A tryptophan on a strand near the start of the chain lay among the aromatic side chains and flanking loops of this binding site. The target was a glyoxalase-like domain-containing protein from Actinomycetes, and the binder was a helical miniprotein of 65 residues.

Target sequence: MDKVVWWEVETSDPELFQRFHAALSGWSFEPAFADTELGADYWIITAGDRGIGGLQRADPSASPPSAGPRLYVAVDDLEAALGRVVALGGLVERSRVALGGDDRWFGIFRDPTGVSFGLWTGHAGRP

Starting binder: MKRLLKAFEKNPEYREAGKYLKRVYEKSNSEDFKRFIDRVDKDPNSLESIAVMDVVYRMYKKKKQ

Predicted starting complex, target first:
Amino acid sequence: MDKVVWWEVETSDPELFQRFHAALSGWSFEPAFADTELGADYWIITAGDRGIGGLQRADPSASPPSAGPRLYVAVDDLEAALGRVVALGGLVERSRVALGGDDRWFGIFRDPTGVSFGLWTGHAGRP
Amino acid sequence: MKRLLKAFEKNPEYREAGKYLKRVYEKSNSEDFKRFIDRVDKDPNSLESIAVMDVVYRMYKKKKQ
């Protein structure tokens, strides 16, 4: 059974987002790229002592506005899942991307309605 | 931050983004940023490493526009 392992969200008002969800759910927020040339208002969202997702300020000049959180779903076979994305009318935006430990990978797709999703796996692909 | 840079190098589309991250890290006076990057580098399979790779990639591409 696939489960969401990470998520990212953009908001026009990150300060209000943080106050609301800190009050509602006890989440805290770590500014991950503060005061850097990267120019990203980005926070790691933490529940308890575990990072659960990322928060970013929406760019009001971006062409299509974000439709909602990008969810990262764990899958056993990344290539099979990306193949099913295409067969179901979706678009693969990034195929298998390796993380630095050589044991985990992710990919990015859009569903047929344009909603962005991530996939994550602990399974190496074939050589 | 050599494990993170290795991840960027392993993925050809990410190579230039990795160089960008290295420069930003070396120039930065932000202790919070360096502490975060160092934490992710210790566990480069962590879910937070997805954020690092994705954000840096997107910001690099945006800069190049």

All structures and outcomes came from comparing computer predictions, and none was measured.

## Candidate 1

V24T replaced a valine in the binder's second helix that rested against target Glu37 and Leu38. Following this edit, the modelled complex was about equally stable, and the starting design was retained. Threonine kept only the Leu38 contact, suggesting that the other mattered little.

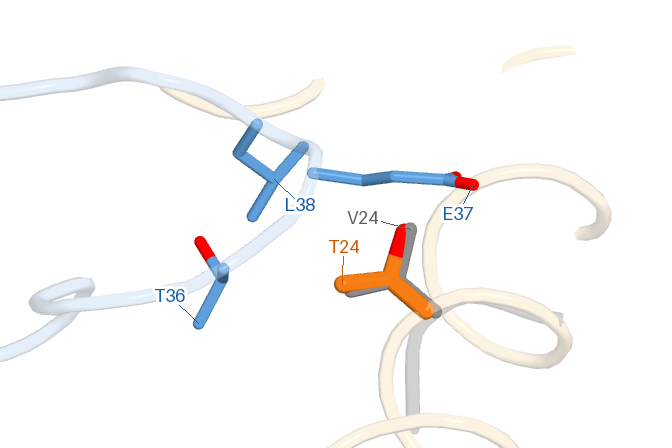
V24T beside target Thr36, Glu37 and Leu38, with the old side chain gray, the new one orange and target residues blue. Only one of the repeated predictions is pictured each time, with dashes for its possible hydrogen bonds; the text goes by what most predictions agree on, which may be fewer bonds.

## Candidate 2

E48S shortened a fourth-helix glutamate that touched target Trp6 and Ile44 and lay near the like-charged Glu30. In a word, the prediction was neutral, and the edit was dropped. Serine touched only Trp6, so relief from repulsion may have offset lost packing.

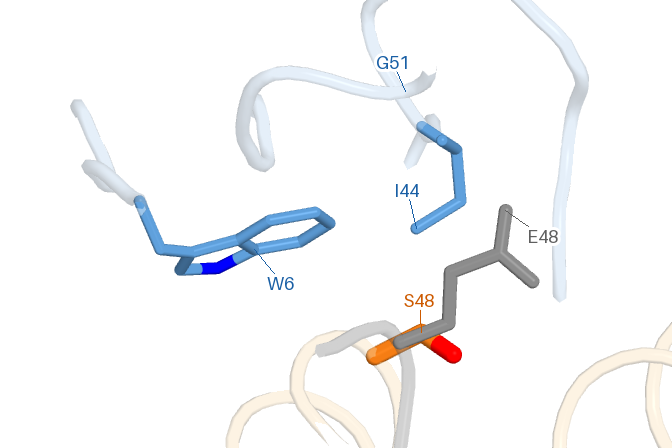
E48S with target Trp6, Ile44 and Gly51.

## Candidate 3

M59I modified the fourth helix where methionine met target Leu38 and Ala40. Predicted affinity held steady, and methionine stayed. Isoleucine reached the same partners, apparently offering an equivalent nonpolar surface.

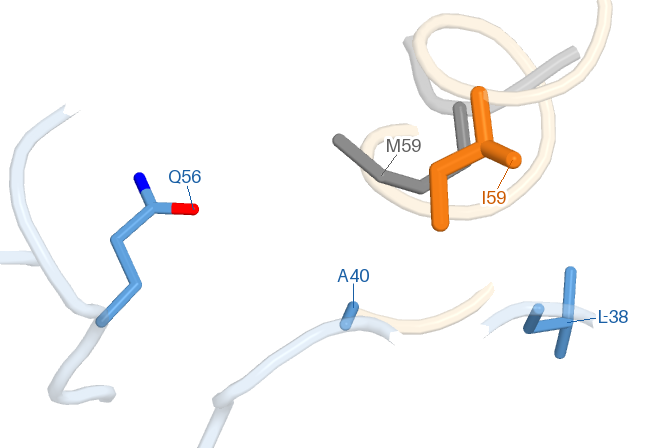
M59I with target Leu38, Ala40 and Gln56.

## Candidate 4

A51P replaced a fourth-helix alanine lying against target Tyr42. Following the edit, the predicted complex was more stable, making this the best design so far. Proline touched target Trp6 as well as Tyr42. Although proline often strains helices, its compact ring probably filled space between these aromatics.

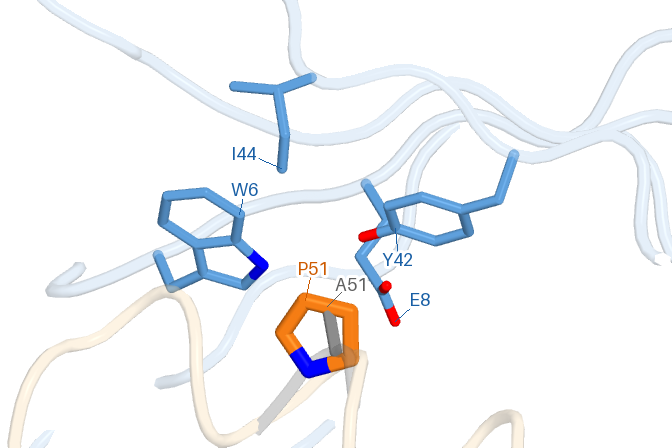
A51P with target Trp6, Glu8, Tyr42 and Ile44.

## Candidate 5

I50W and M53I changed the fourth helix, where Ile50 contacted target Trp6, Tyr72 and Leu99, and Met53 contacted target Phe106. The computed verdict was worse, and neither was kept. The binder could not be placed reliably. Tryptophan may have been too bulky, but the two effects were not separated.

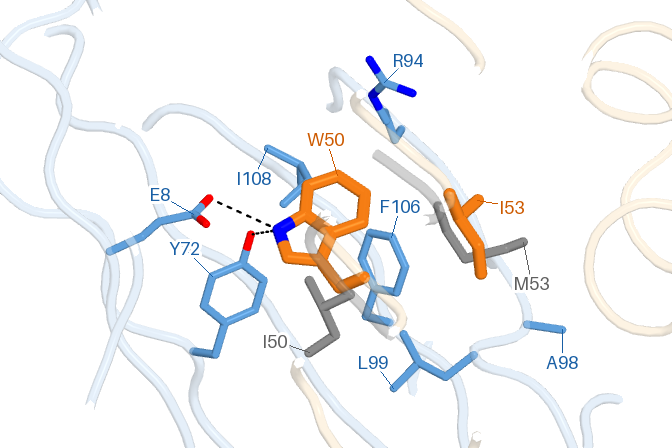
I50W and M53I with target Glu8, Tyr72, Arg94, Ala98, Leu99, Phe106 and Ile108.

## Candidate 6

R23K altered a second-helix arginine that had no consistent target contact in the best design so far. Expected affinity was essentially unchanged, and arginine remained. Lysine also found no lasting partner, consistent with a peripheral position.

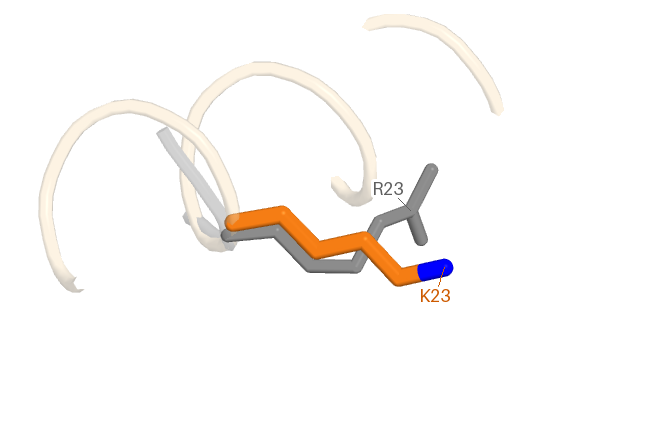
R23K, with no target residue near enough to be drawn.

## Candidate 7

R58W replaced a fourth-helix arginine that hydrogen-bonded to target Gln56 and sat near the positive Arg94. With this edit, the modelled complex was less stable, so arginine stayed. Tryptophan only grazed Arg94, and losing the hydrogen bond probably outweighed any relief from repulsion.

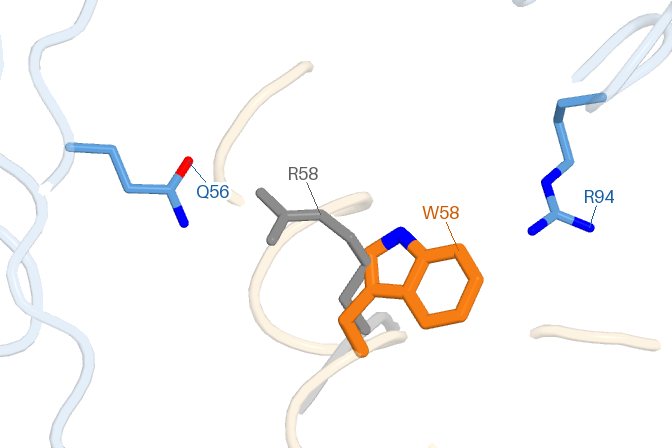
R58W with target Gln56 and Arg94.

## Candidate 8

K10G removed a first-helix side chain that touched target Ala98 and formed a salt bridge with Asp102, while I50L reshaped the residue facing target Trp6, Tyr72 and Leu99. In short, the pair was predicted to be worse and was discarded.

Leucine kept those partners and added target Phe106, but glycine made no steady contact, and binder Asn11 lost its hold on target Val97 and Ala98. A loosened first helix could explain the result, although neither edit was tested alone.

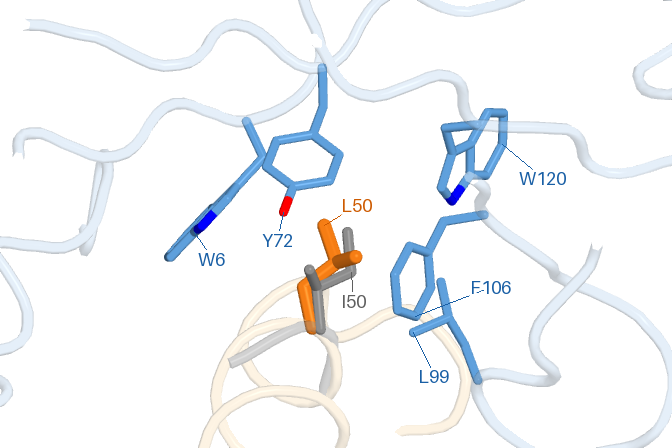
I50L with target Trp6, Tyr72, Leu99, Phe106 and Trp120.

## Candidate 9

Y20W enlarged a second-helix aromatic that leaned on target Leu38. Predicted affinity rose, and the edit joined A51P in the best design so far. Tryptophan covered both Glu37 and Leu38, so its broader ring probably fitted this target loop more fully.

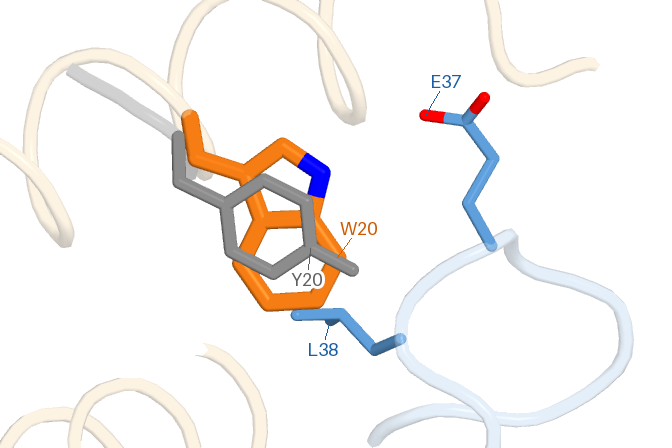
Y20W with target Glu37 and Leu38.

## Candidate 10

A7I and S49E changed a first-helix alanine that contacted target Leu99 and a fourth-helix serine that only brushed it. Following these edits, the computed complex was more stable, and both were carried forward.

Ile7 lay against target Leu99 and Gly100. Glu49 touched Leu99, hydrogen-bonded to the Gly100 backbone and formed a salt bridge with target Arg104. Together they probably secured this loop, though their separate contributions were unknown.

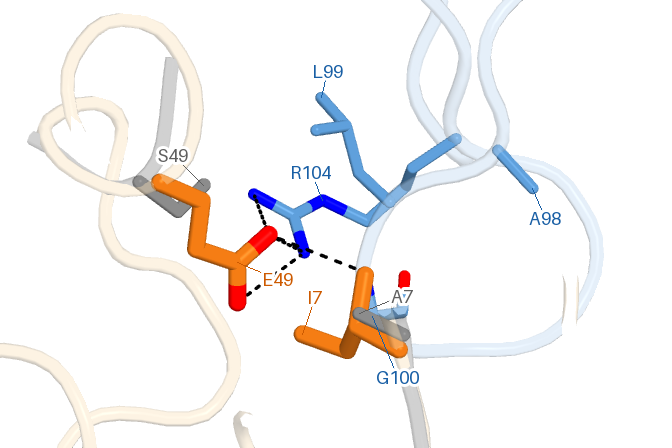
A7I and S49E with target Ala98, Leu99, Gly100 and Arg104.

## Candidate 11

P51I replaced the binder proline seated against target Trp6 and Tyr42. Summed up in a word, the prediction was worse, and proline was retained. Isoleucine touched both aromatics, but binder Ile50 lost target Trp6 and binder Glu48 lost target Ile44. The larger, branched side chain may have displaced its neighbours.

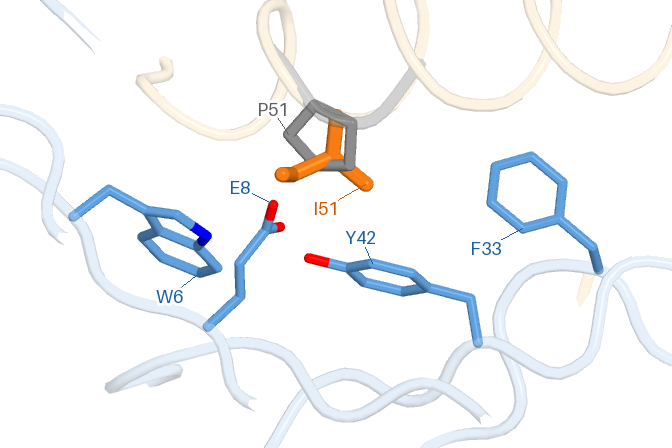
P51I with target Trp6, Glu8, Phe33 and Tyr42.

## Candidate 12

L47I modified a fourth-helix leucine in contact with target Val5. Predicted affinity fell sharply, and the edit was rejected. Isoleucine touched target Val5, Trp6 and Trp120, so the contacts did not explain the loss. Branching closer to the backbone may have suited this helical position poorly.

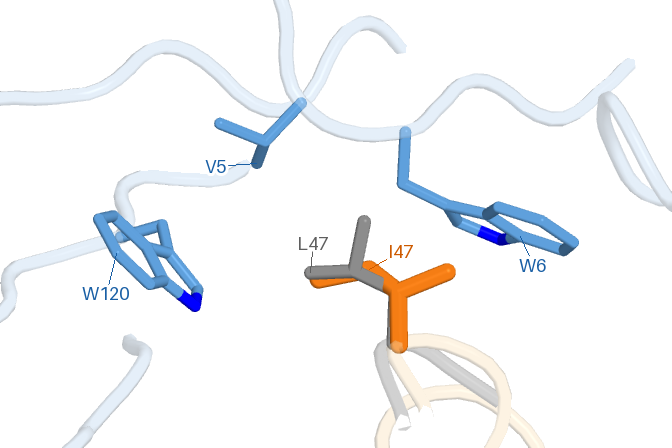
L47I with target Val5, Trp6 and Trp120.

## Candidate 13

V24T and L47I were combined, at a stage when binder Val24 touched target Thr36, Glu37 and Leu38, and binder Leu47 touched target Val5. The resulting complex was predicted to be far less stable, and both were dropped. Thr24 kept only Leu38, and Ile47 met only target Trp6. Given its effect alone, L47I was the likelier cause.

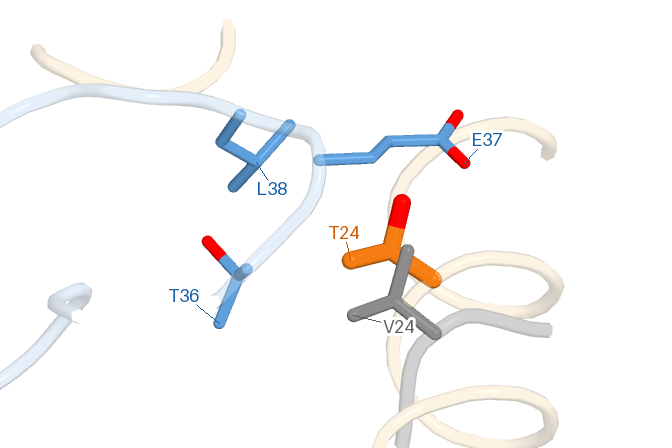
V24T with target Thr36, Glu37 and Leu38.

## Candidate 14

N45F replaced an asparagine in a binder loop that skimmed target Arg104. The computed verdict was neutral, and asparagine stayed. Phenylalanine made similarly marginal contact, apparently finding no surface to bury its ring against.

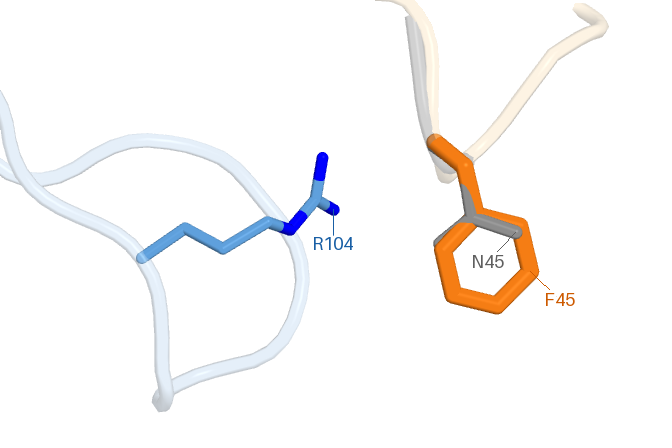
N45F with target Arg104.

## Candidate 15

I50Y put an aromatic ring where the binder's isoleucine met target Trp6 and Tyr72. Expected affinity dropped steeply, and isoleucine was kept. No dependable binding arrangement emerged. As with the earlier tryptophan, the ring may have been too large for the space.

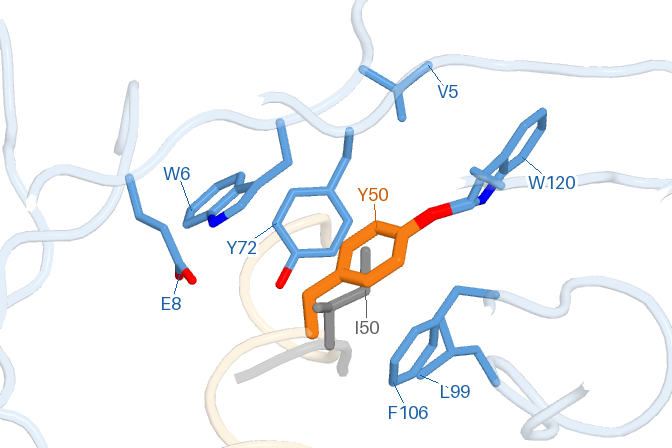
I50Y with target Val5, Trp6, Glu8, Tyr72, Leu99, Phe106 and Trp120.

## Candidate 16

I7H replaced the binder isoleucine on target Leu99 and Gly100, and S46D replaced a loop serine that scarcely reached target Arg104. Following these edits, the modelled complex was much less stable, and neither was adopted.

His7 touched target Ala98, Leu99 and Gly100 and hydrogen-bonded to the Gly100 backbone, whereas Asp46 had no steady partner. Binder Lys10 lost its contact with Ala98 and its hydrogen bond to the Leu99 backbone. An altered grip on the loop may have been responsible, but neither edit could be singled out.

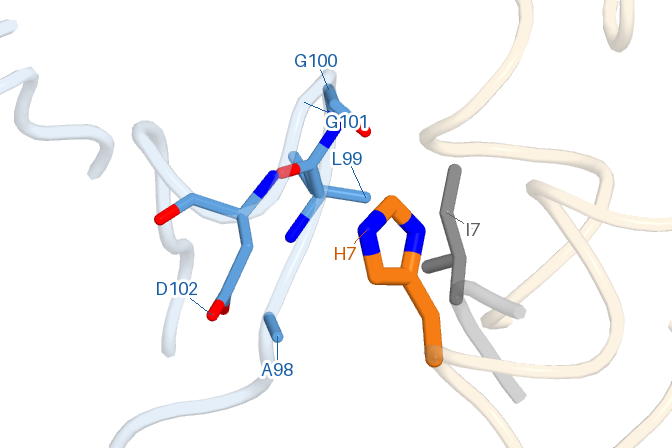
I7H with target Ala98, Leu99, Gly100, Gly101 and Asp102.

## Candidate 17

D54Q neutralized a fourth-helix aspartate that formed a salt bridge with target Arg94 while lying near the acidic Glu8. In a word, the prediction was worse, and aspartate remained. Glutamine rested against target Phe106 instead, which probably could not compensate for the lost charge pair.

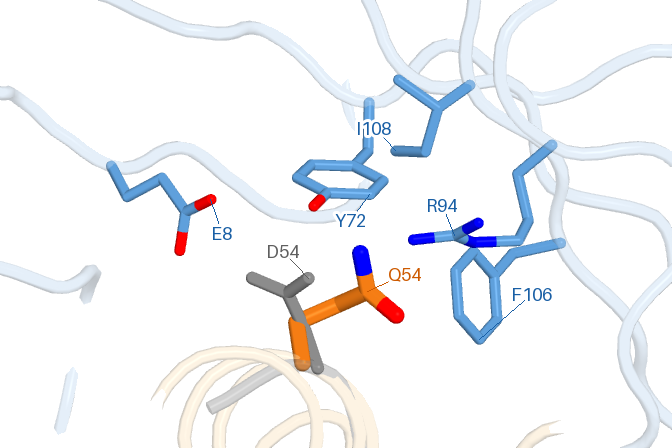
D54Q with target Glu8, Tyr72, Arg94, Phe106 and Ile108.

## The final design and the target's preferences

The best design overall was candidate 10, which carried A7I, Y20W, S49E and A51P. It was predicted to bind far better than the starting design, with a confidently modelled interface.

Final binder: MKRLLKIFEKNPEYREAGKWLKRVYEKSNSEDFKRFIDRVDKDPNSLEEIPVMDVVYRMYKKKKQ

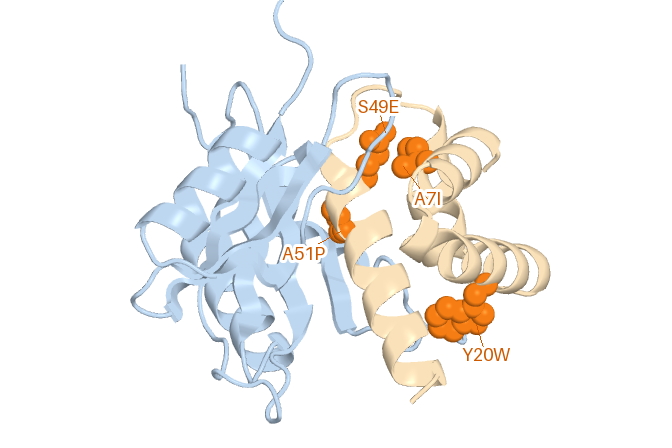
The final complex, with the target pale blue, the binder pale orange and the side chains changed from the start as orange spheres.

The predictions favored a closely fitted fourth helix against the target's strands: leucine at binder position 47 on Val5, isoleucine at 50 on Trp6 and Tyr72, and a compact proline at 51 on Trp6 and Tyr42. Further along, they favored polar partners, with binder Asp54 pairing with target Arg94 and binder Arg58 hydrogen-bonding to target Gln56.

At the flanking loops, they favored a broad aromatic at binder position 20 over target Glu37 and Leu38, and the combination of binder Ile7 and Glu49 around target Leu99, Gly100 and Arg104. Binder Phe33 and Phe36 also lay against target Phe33 but were never varied. Binder positions 23, 24, 45, 48 and 59 each tolerated the one replacement tried alone, without gain.

The predictions argued against large aromatics at binder positions 50 and 58, isoleucine at 47 or 51, and a neutral glutamine at 54, as well as the pairs K10G with I50L and I7H with S46D.